# Mutating a minibinder against an RsbRD N-terminal domain

The binder covered a largely helical surface, where leucine, phenylalanine and methionine side chains lay among charged and polar ones. The target was the RsbT co-antagonist protein RsbRD N-terminal domain-containing protein from a Kiritimatiellaceae bacterium. All structures and outcomes here were computed, and none was measured in a lab.

Target sequence: MKNLNDDHIEMIDRWLGQYNTNYPENRINDEDRVFKFFDNILQSEIQFKDRANKPSIKEGVKTVYSLLDCMSHLAPYYKRKYEHLLTPLAESLTFDIQEFESRQESKTSIGQGQVLETTLLINEWQKLTHTEPSPSKEGAFDSFVRLLYQLRDPEYHQDHHELLISRAIEMKQRMESNLGQAADRS

Starting binder, 90 residues: MEIDEDDLKEIIETLEKAVNAVSDDLDPEVKEKAREIVKEIAENEDYEVIYEKAMMLAQLLMNNAPDSNIKNILPVLNVLDELQDLLDDD

The starting binder's helix 3 lay along target residues Lys172 to Ala182, and its helix 4 against target Phe48, Leu116 and Leu120. The loop between them reached target Arg33 and Asn40. Each variant was made from the best design so far and compared with it.

## Variant 1: Y51R

With Y51R in place, the target was predicted to be engaged less well than by the starting design. Binder Tyr51, in helix 3, had only grazed target Met171 and Arg174, and arginine similarly grazed Gln112 and Met171. A positive charge near target Arg174 may have been unfavorable, but these faint contacts did not settle the cause.

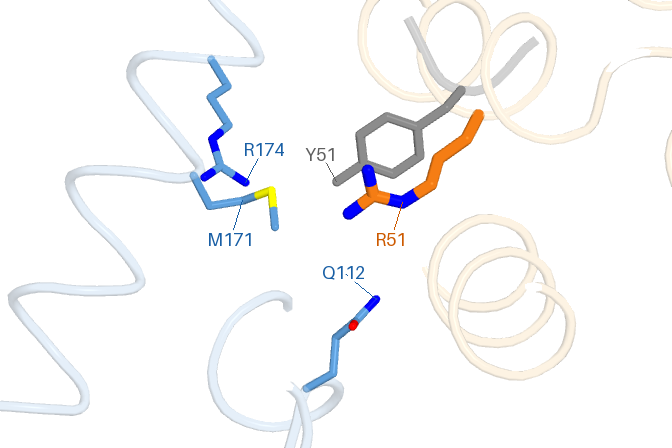
Y51R near target Gln112, Met171 and Arg174, with the old side chain gray, the new one orange and target residues blue. Only one of the repeated predictions is pictured each time, with dashes for its possible hydrogen bonds; the text follows the consensus of the predictions, so the two can differ.

## Variant 2: E52N/M55Q/S68T/N78A

The mutations E52N/M55Q/S68T/N78A loosened the modelled hold on the target. In binder helix 3, Gln55 gave up methionine's contact with target Arg174 but hydrogen-bonded to Asn178. In helix 4, Ala78 lost asparagine's hydrogen bond to the target Lys49 backbone and most of its contact with Phe48. Binder positions 52 and 68 stayed marginal, and no single mutation could be blamed.

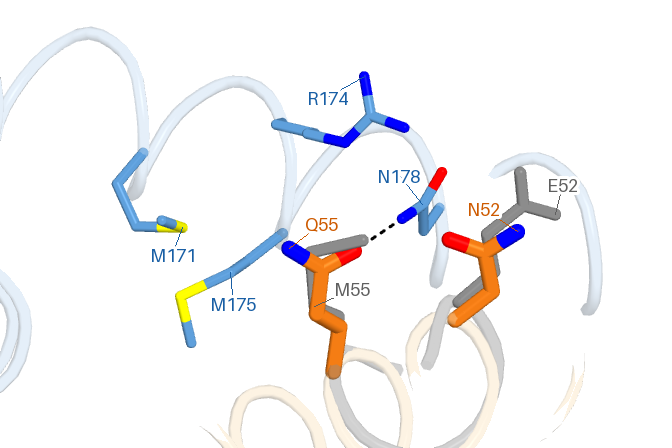
M55Q and E52N beside target Met171, Arg174, Met175 and Asn178.

## Variant 3: A65T

Given A65T, the binder was expected to bind better, and this became the best design so far. Binder loop residue 65 only brushed target Lys127, before and after. Nearby, binder Asp67 settled against target Arg33, Lys36 and Phe37 while losing its backbone hydrogen bond to Asn40. Threonine's branched side chain may therefore have acted indirectly, by reshaping the loop.

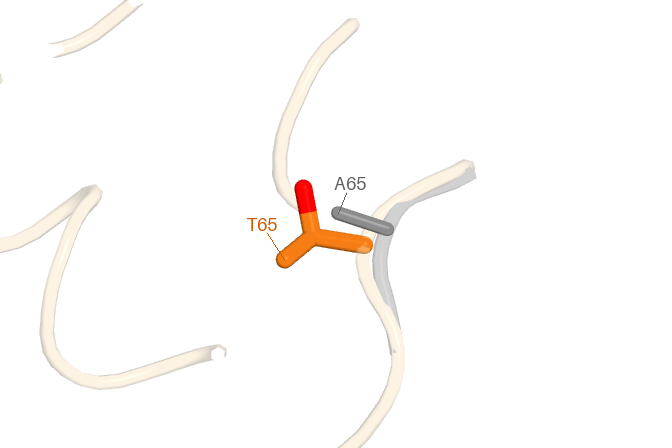
A65T, with no target residue close enough to be drawn.

## Variant 4: I12V/M55V/M56A/D67E

With I12V/M55V/M56A/D67E, predicted engagement was worse, and the binder moved on the target. Binder Val55 and Ala56 lost the methionines' contacts with target Arg174, Met175, Asn178, Leu179 and Ala182. Binder Glu67 kept the salt bridge to target Arg33 and added one to Lys127, but left Lys36 and Phe37 and remained near the like-charged Glu124. Binder residue 12 stayed off the interface. Shortening both methionines together plausibly loosened helix 3.

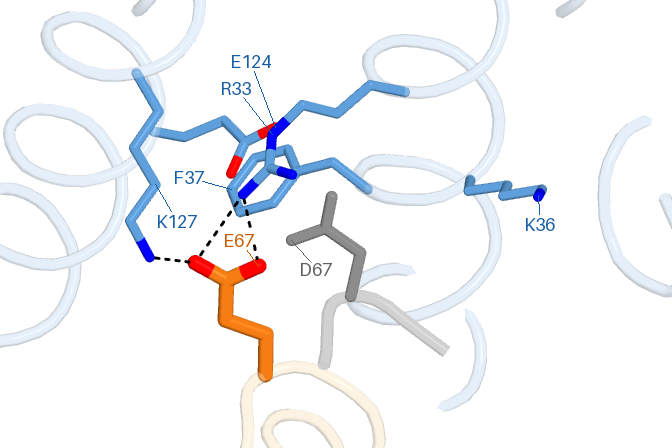
D67E among target Arg33, Lys36, Phe37, Glu124 and Lys127.

## Variant 5: E40D/M56A/Q59V/N78E

The set E40D/M56A/Q59V/N78E tightened the computed hold and was carried forward. Binder Val59 traded glutamine's hydrogen bond to target Lys172 for close packing with it, and still met Met175, Glu176 and Leu179. A small nonpolar side chain probably suited this partly greasy patch. With binder Met55 retained, Ala56 still reached target Asn178 and Leu179. Binder Glu78 met target Ile46 instead of Phe48, while binder Asp40 made no lasting contact. The gain belonged to the set as a whole.

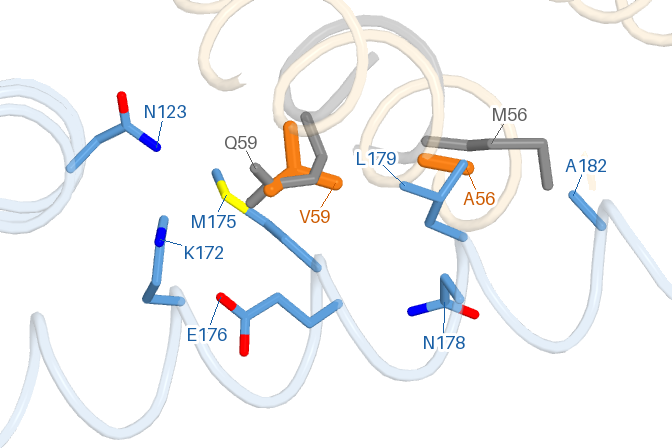
Q59V and M56A facing target Lys172, Met175, Glu176, Asn178 and Leu179.

## Variant 6: K71L

Given K71L, the binder was predicted to bind far worse, and it adopted a different placement. Binder Lys71, early in helix 4, had rested against target Asn40 and hydrogen-bonded to it through the backbone. Leucine touched target Asn40 and Ile41 without that bond. A hydrophobic side chain here may have favored a poorer docking arrangement.

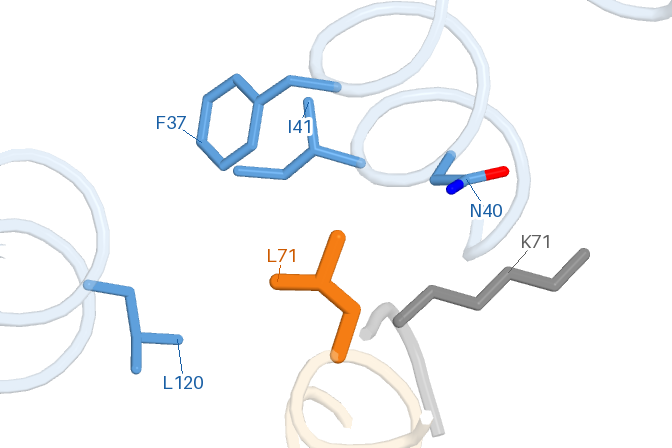
K71L near target Phe37, Asn40, Ile41 and Leu120.

## Variant 7: K33L/E36R/D67V

With K33L/E36R/D67V in place, the target was engaged better in the model, and all three mutations were kept. Binder helix 2 joined the interface: Leu33 rested against target Ala183, Arg36 hydrogen-bonded to the Ala182 backbone, and the unchanged Ile37 also reached Ala182.

Binder Val67 gave up aspartate's salt bridge but nestled against target Arg33, Lys36 and Phe37, with a backbone hydrogen bond to Asn40. It also removed a negative charge near target Glu124. Nonpolar packing and relief of repulsion may both have helped, though neither was isolated.

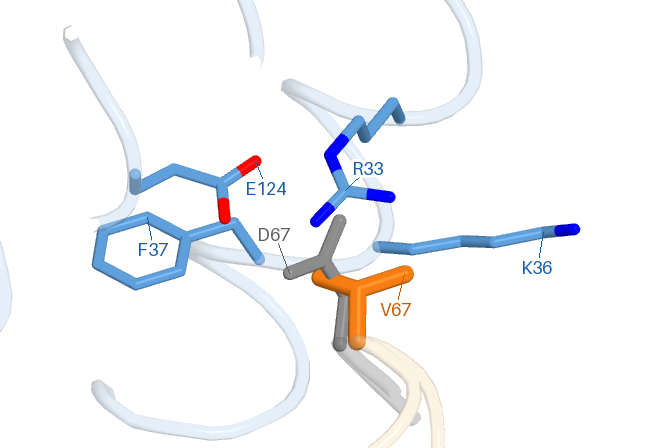
D67V beside target Arg33, Lys36, Phe37 and Glu124.

## Variant 8: V49E/N63Q/N72Q

The mutations V49E/N63Q/N72Q left the predicted hold neither tighter nor looser, and were not kept. Binder Gln63, in helix 3, formed a backbone hydrogen bond to target Lys127 as binder Met62 lost its own, apparently an even exchange. Binder positions 49 and 72 stayed clear of the target.

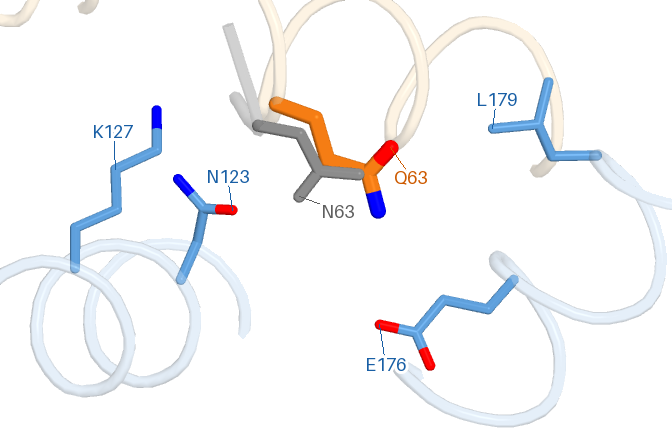
N63Q near target Asn123, Lys127, Glu176 and Leu179.

## Variant 9: M55D/K71N/P75Y/D81E

Given M55D/K71N/P75Y/D81E, the binder was expected to bind far worse. No reliable placement emerged, so the new contacts could not be read. Binder Met55 had lain against target Arg174 and Met175, and Lys71 against Asn40, whereas Pro75 and Asp81 had been peripheral. Putting a charge beside target Met175 was one possible cause.

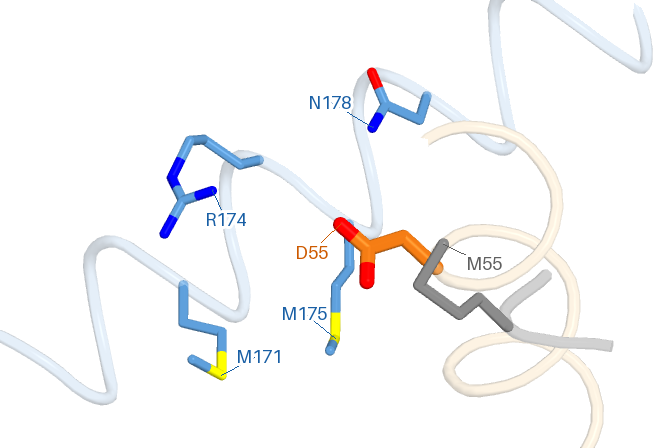
M55D with target Met171, Arg174, Met175 and Asn178.

## Variant 10: M55W/M62I/N69H/D89E

With M55W/M62I/N69H/D89E, predicted engagement was far worse, and the binder was displaced. Binder Met62 had spanned target Thr119, Leu120, Asn123 and Met175, with backbone hydrogen bonds to Asn123 and Lys127. Isoleucine reached only Leu116 and Leu120. Binder Trp55 met target Met171 instead of Arg174 and Met175, while His69 and Glu89 made no lasting contact. Branched or bulky side chains probably fitted less well than the flexible methionines.

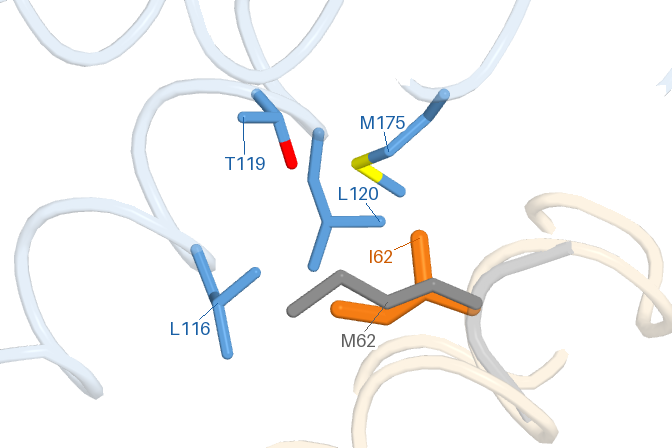
M62I near target Leu116, Thr119, Leu120 and Met175, with the old binder laid onto the new pose.

## Variant 11: M55Q

M55Q alone left the modelled hold about the same and was not kept. Binder Gln55 stayed against target Met175, losing Arg174 but hydrogen-bonding to Asn178. An uncharged side chain of methionine's length thus seemed sufficient. This suggested that variant 2 had suffered from its other mutations, although its background differed.

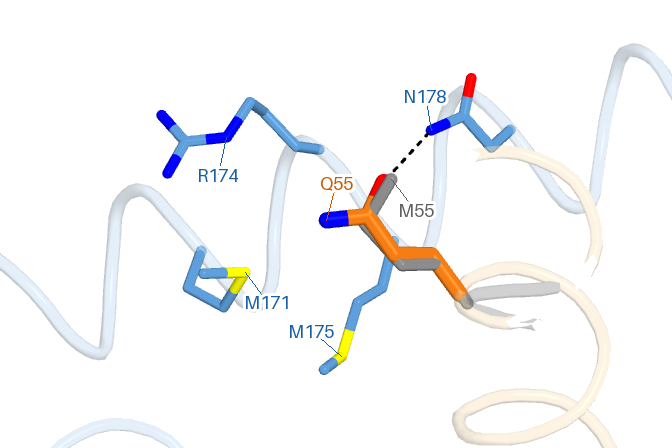
M55Q beside target Met171, Arg174, Met175 and Asn178.

## Variant 12: E52S/M55D/A56I/D89W

Given E52S/M55D/A56I/D89W, the binder was predicted to bind far worse. Binder Asp55 made a salt bridge to target Arg174, hydrogen-bonded to Asn178 and still touched Met175. Binder Ile56 kept alanine's partners, Ser52 drew back from target Asn178, and Trp89 reached target Ile57 and Phe100. However, binder helix 2 lost its contacts with target Ala182 and Ala183. That loss, or the cost of partly burying aspartate, may have outweighed the additions.

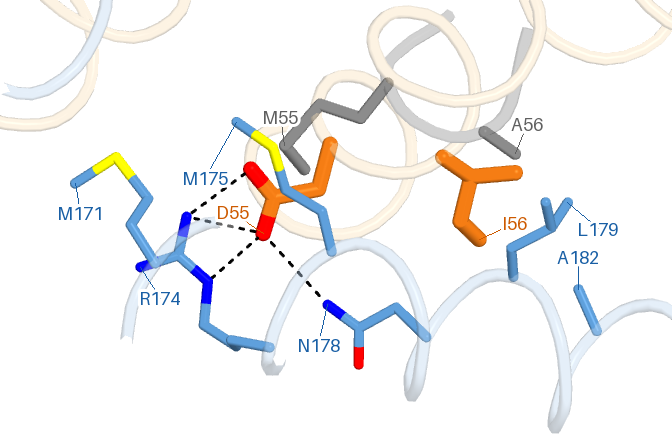
M55D and A56I facing target Arg174, Met175, Asn178, Leu179 and Ala182.

## Variant 13: N44S/N63Q/K71L

With N44S/N63Q/K71L in place, computed engagement was far worse, and the binder slid out of position. Binder Leu71 lost target Asn40 and only skimmed target Ser44, while binder Ile70 also left Asn40. Binder residues 44 and 63 made no lasting contact. K71L was the likely cause, having been very damaging alone, whereas N63Q had been tolerated in variant 8.

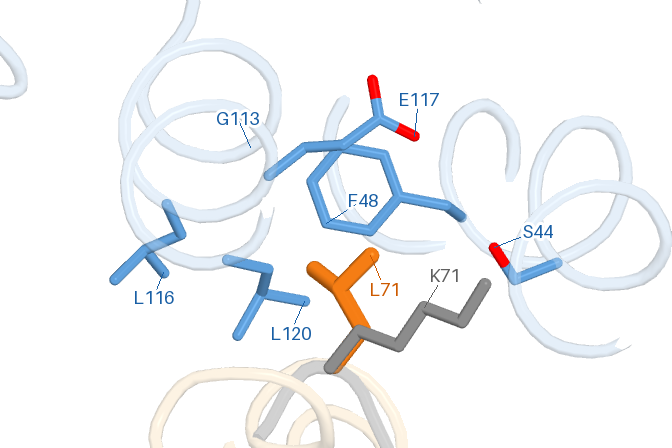
K71L with target Ser44, Phe48, Leu116 and Leu120, the old binder laid onto the new pose.

## Variant 14: R36E/I70L/L80M

The mutations R36E/I70L/L80M left the predicted hold essentially unchanged and were not kept. Binder Glu36 lost arginine's hydrogen bond to target Ala182. In helix 4, Leu70 leaned on target Phe37 instead of Asn40 and Leu120, but kept its backbone bond to Asn40. Binder Met80 retained target Leu116 and added Met175. Either the arginine mattered little or the new packing compensated.

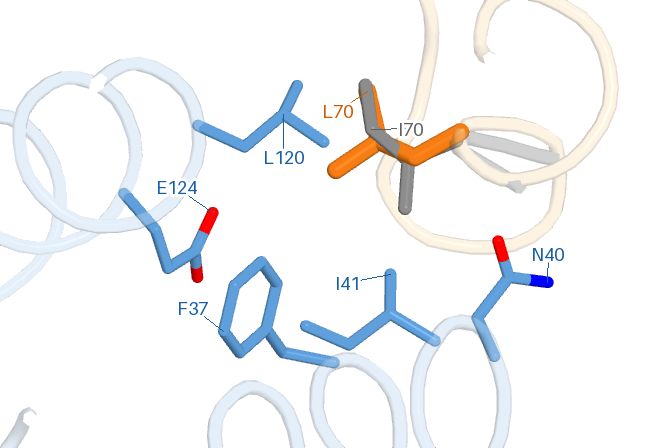
I70L among target Phe37, Asn40, Ile41, Leu120 and Glu124.

## Variant 15: V59A/K71N/D88E

Given V59A/K71N/D88E, the binder was expected to bind no differently, and the set was not kept. Binder Ala59 lost target Lys172 but retained Met175, Glu176 and Leu179. Binder Glu88 lost aspartate's salt bridge to target Arg51. Binder Asn71 stayed against target Asn40 without the backbone bond, suggesting that polarity at position 71 mattered more than that bond.

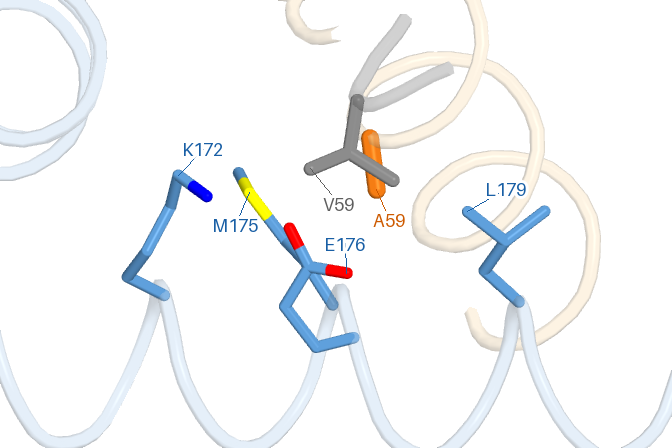
V59A facing target Lys172, Met175, Glu176 and Leu179.

## The final design

Variant 7 was the overall best, carrying K33L/E36R/E40D/M56A/Q59V/A65T/D67V/N78E. It was predicted to bind far better than the starting design, with a confidently modelled interface.

Final sequence: MEIDEDDLKEIIETLEKAVNAVSDDLDPEVKELARRIVKDIAENEDYEVIYEKAMALAVLLMNNTPVSNIKNILPVLEVLDELQDLLDDD

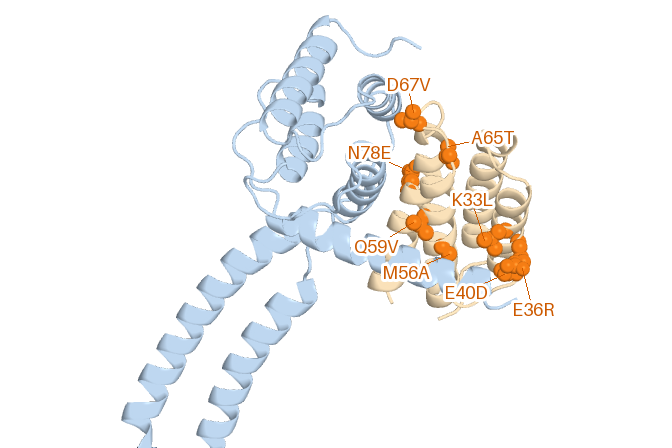
The final complex, with the target pale blue, the binder pale orange and side chains that differ from the start as orange spheres.

## What this target wants from a binder

Along binder helix 3, the predictions favored a long, flexible, uncharged side chain at 55, methionine or glutamine, against target Met175. They also favored small nonpolar residues at 56 and 59 near target Leu179, and methionine at 62 reaching Leu120 and Asn123.

In the binder loop, the favored design had threonine at 65 and valine at 67 against target Phe37. Helix 4 presented a hydrophobic residue at 70 and a polar one at 71 to target Asn40, with nonpolar residues at 74, 77 and 80 covering Ile46, Phe48 and Leu116. Binder Leu33 and Ile37 extended the interface to target Ala182 and Ala183.

The clearest predicted liability was leucine at binder position 71. Aspartate, valine or tryptophan at 55, isoleucine at 62 and glutamate at 67 appeared only in poorer combinations, so they remained suspects, and arginine at 51 was disfavored alone. Overall, the predictions favored close packing and an undisturbed placement over added salt bridges.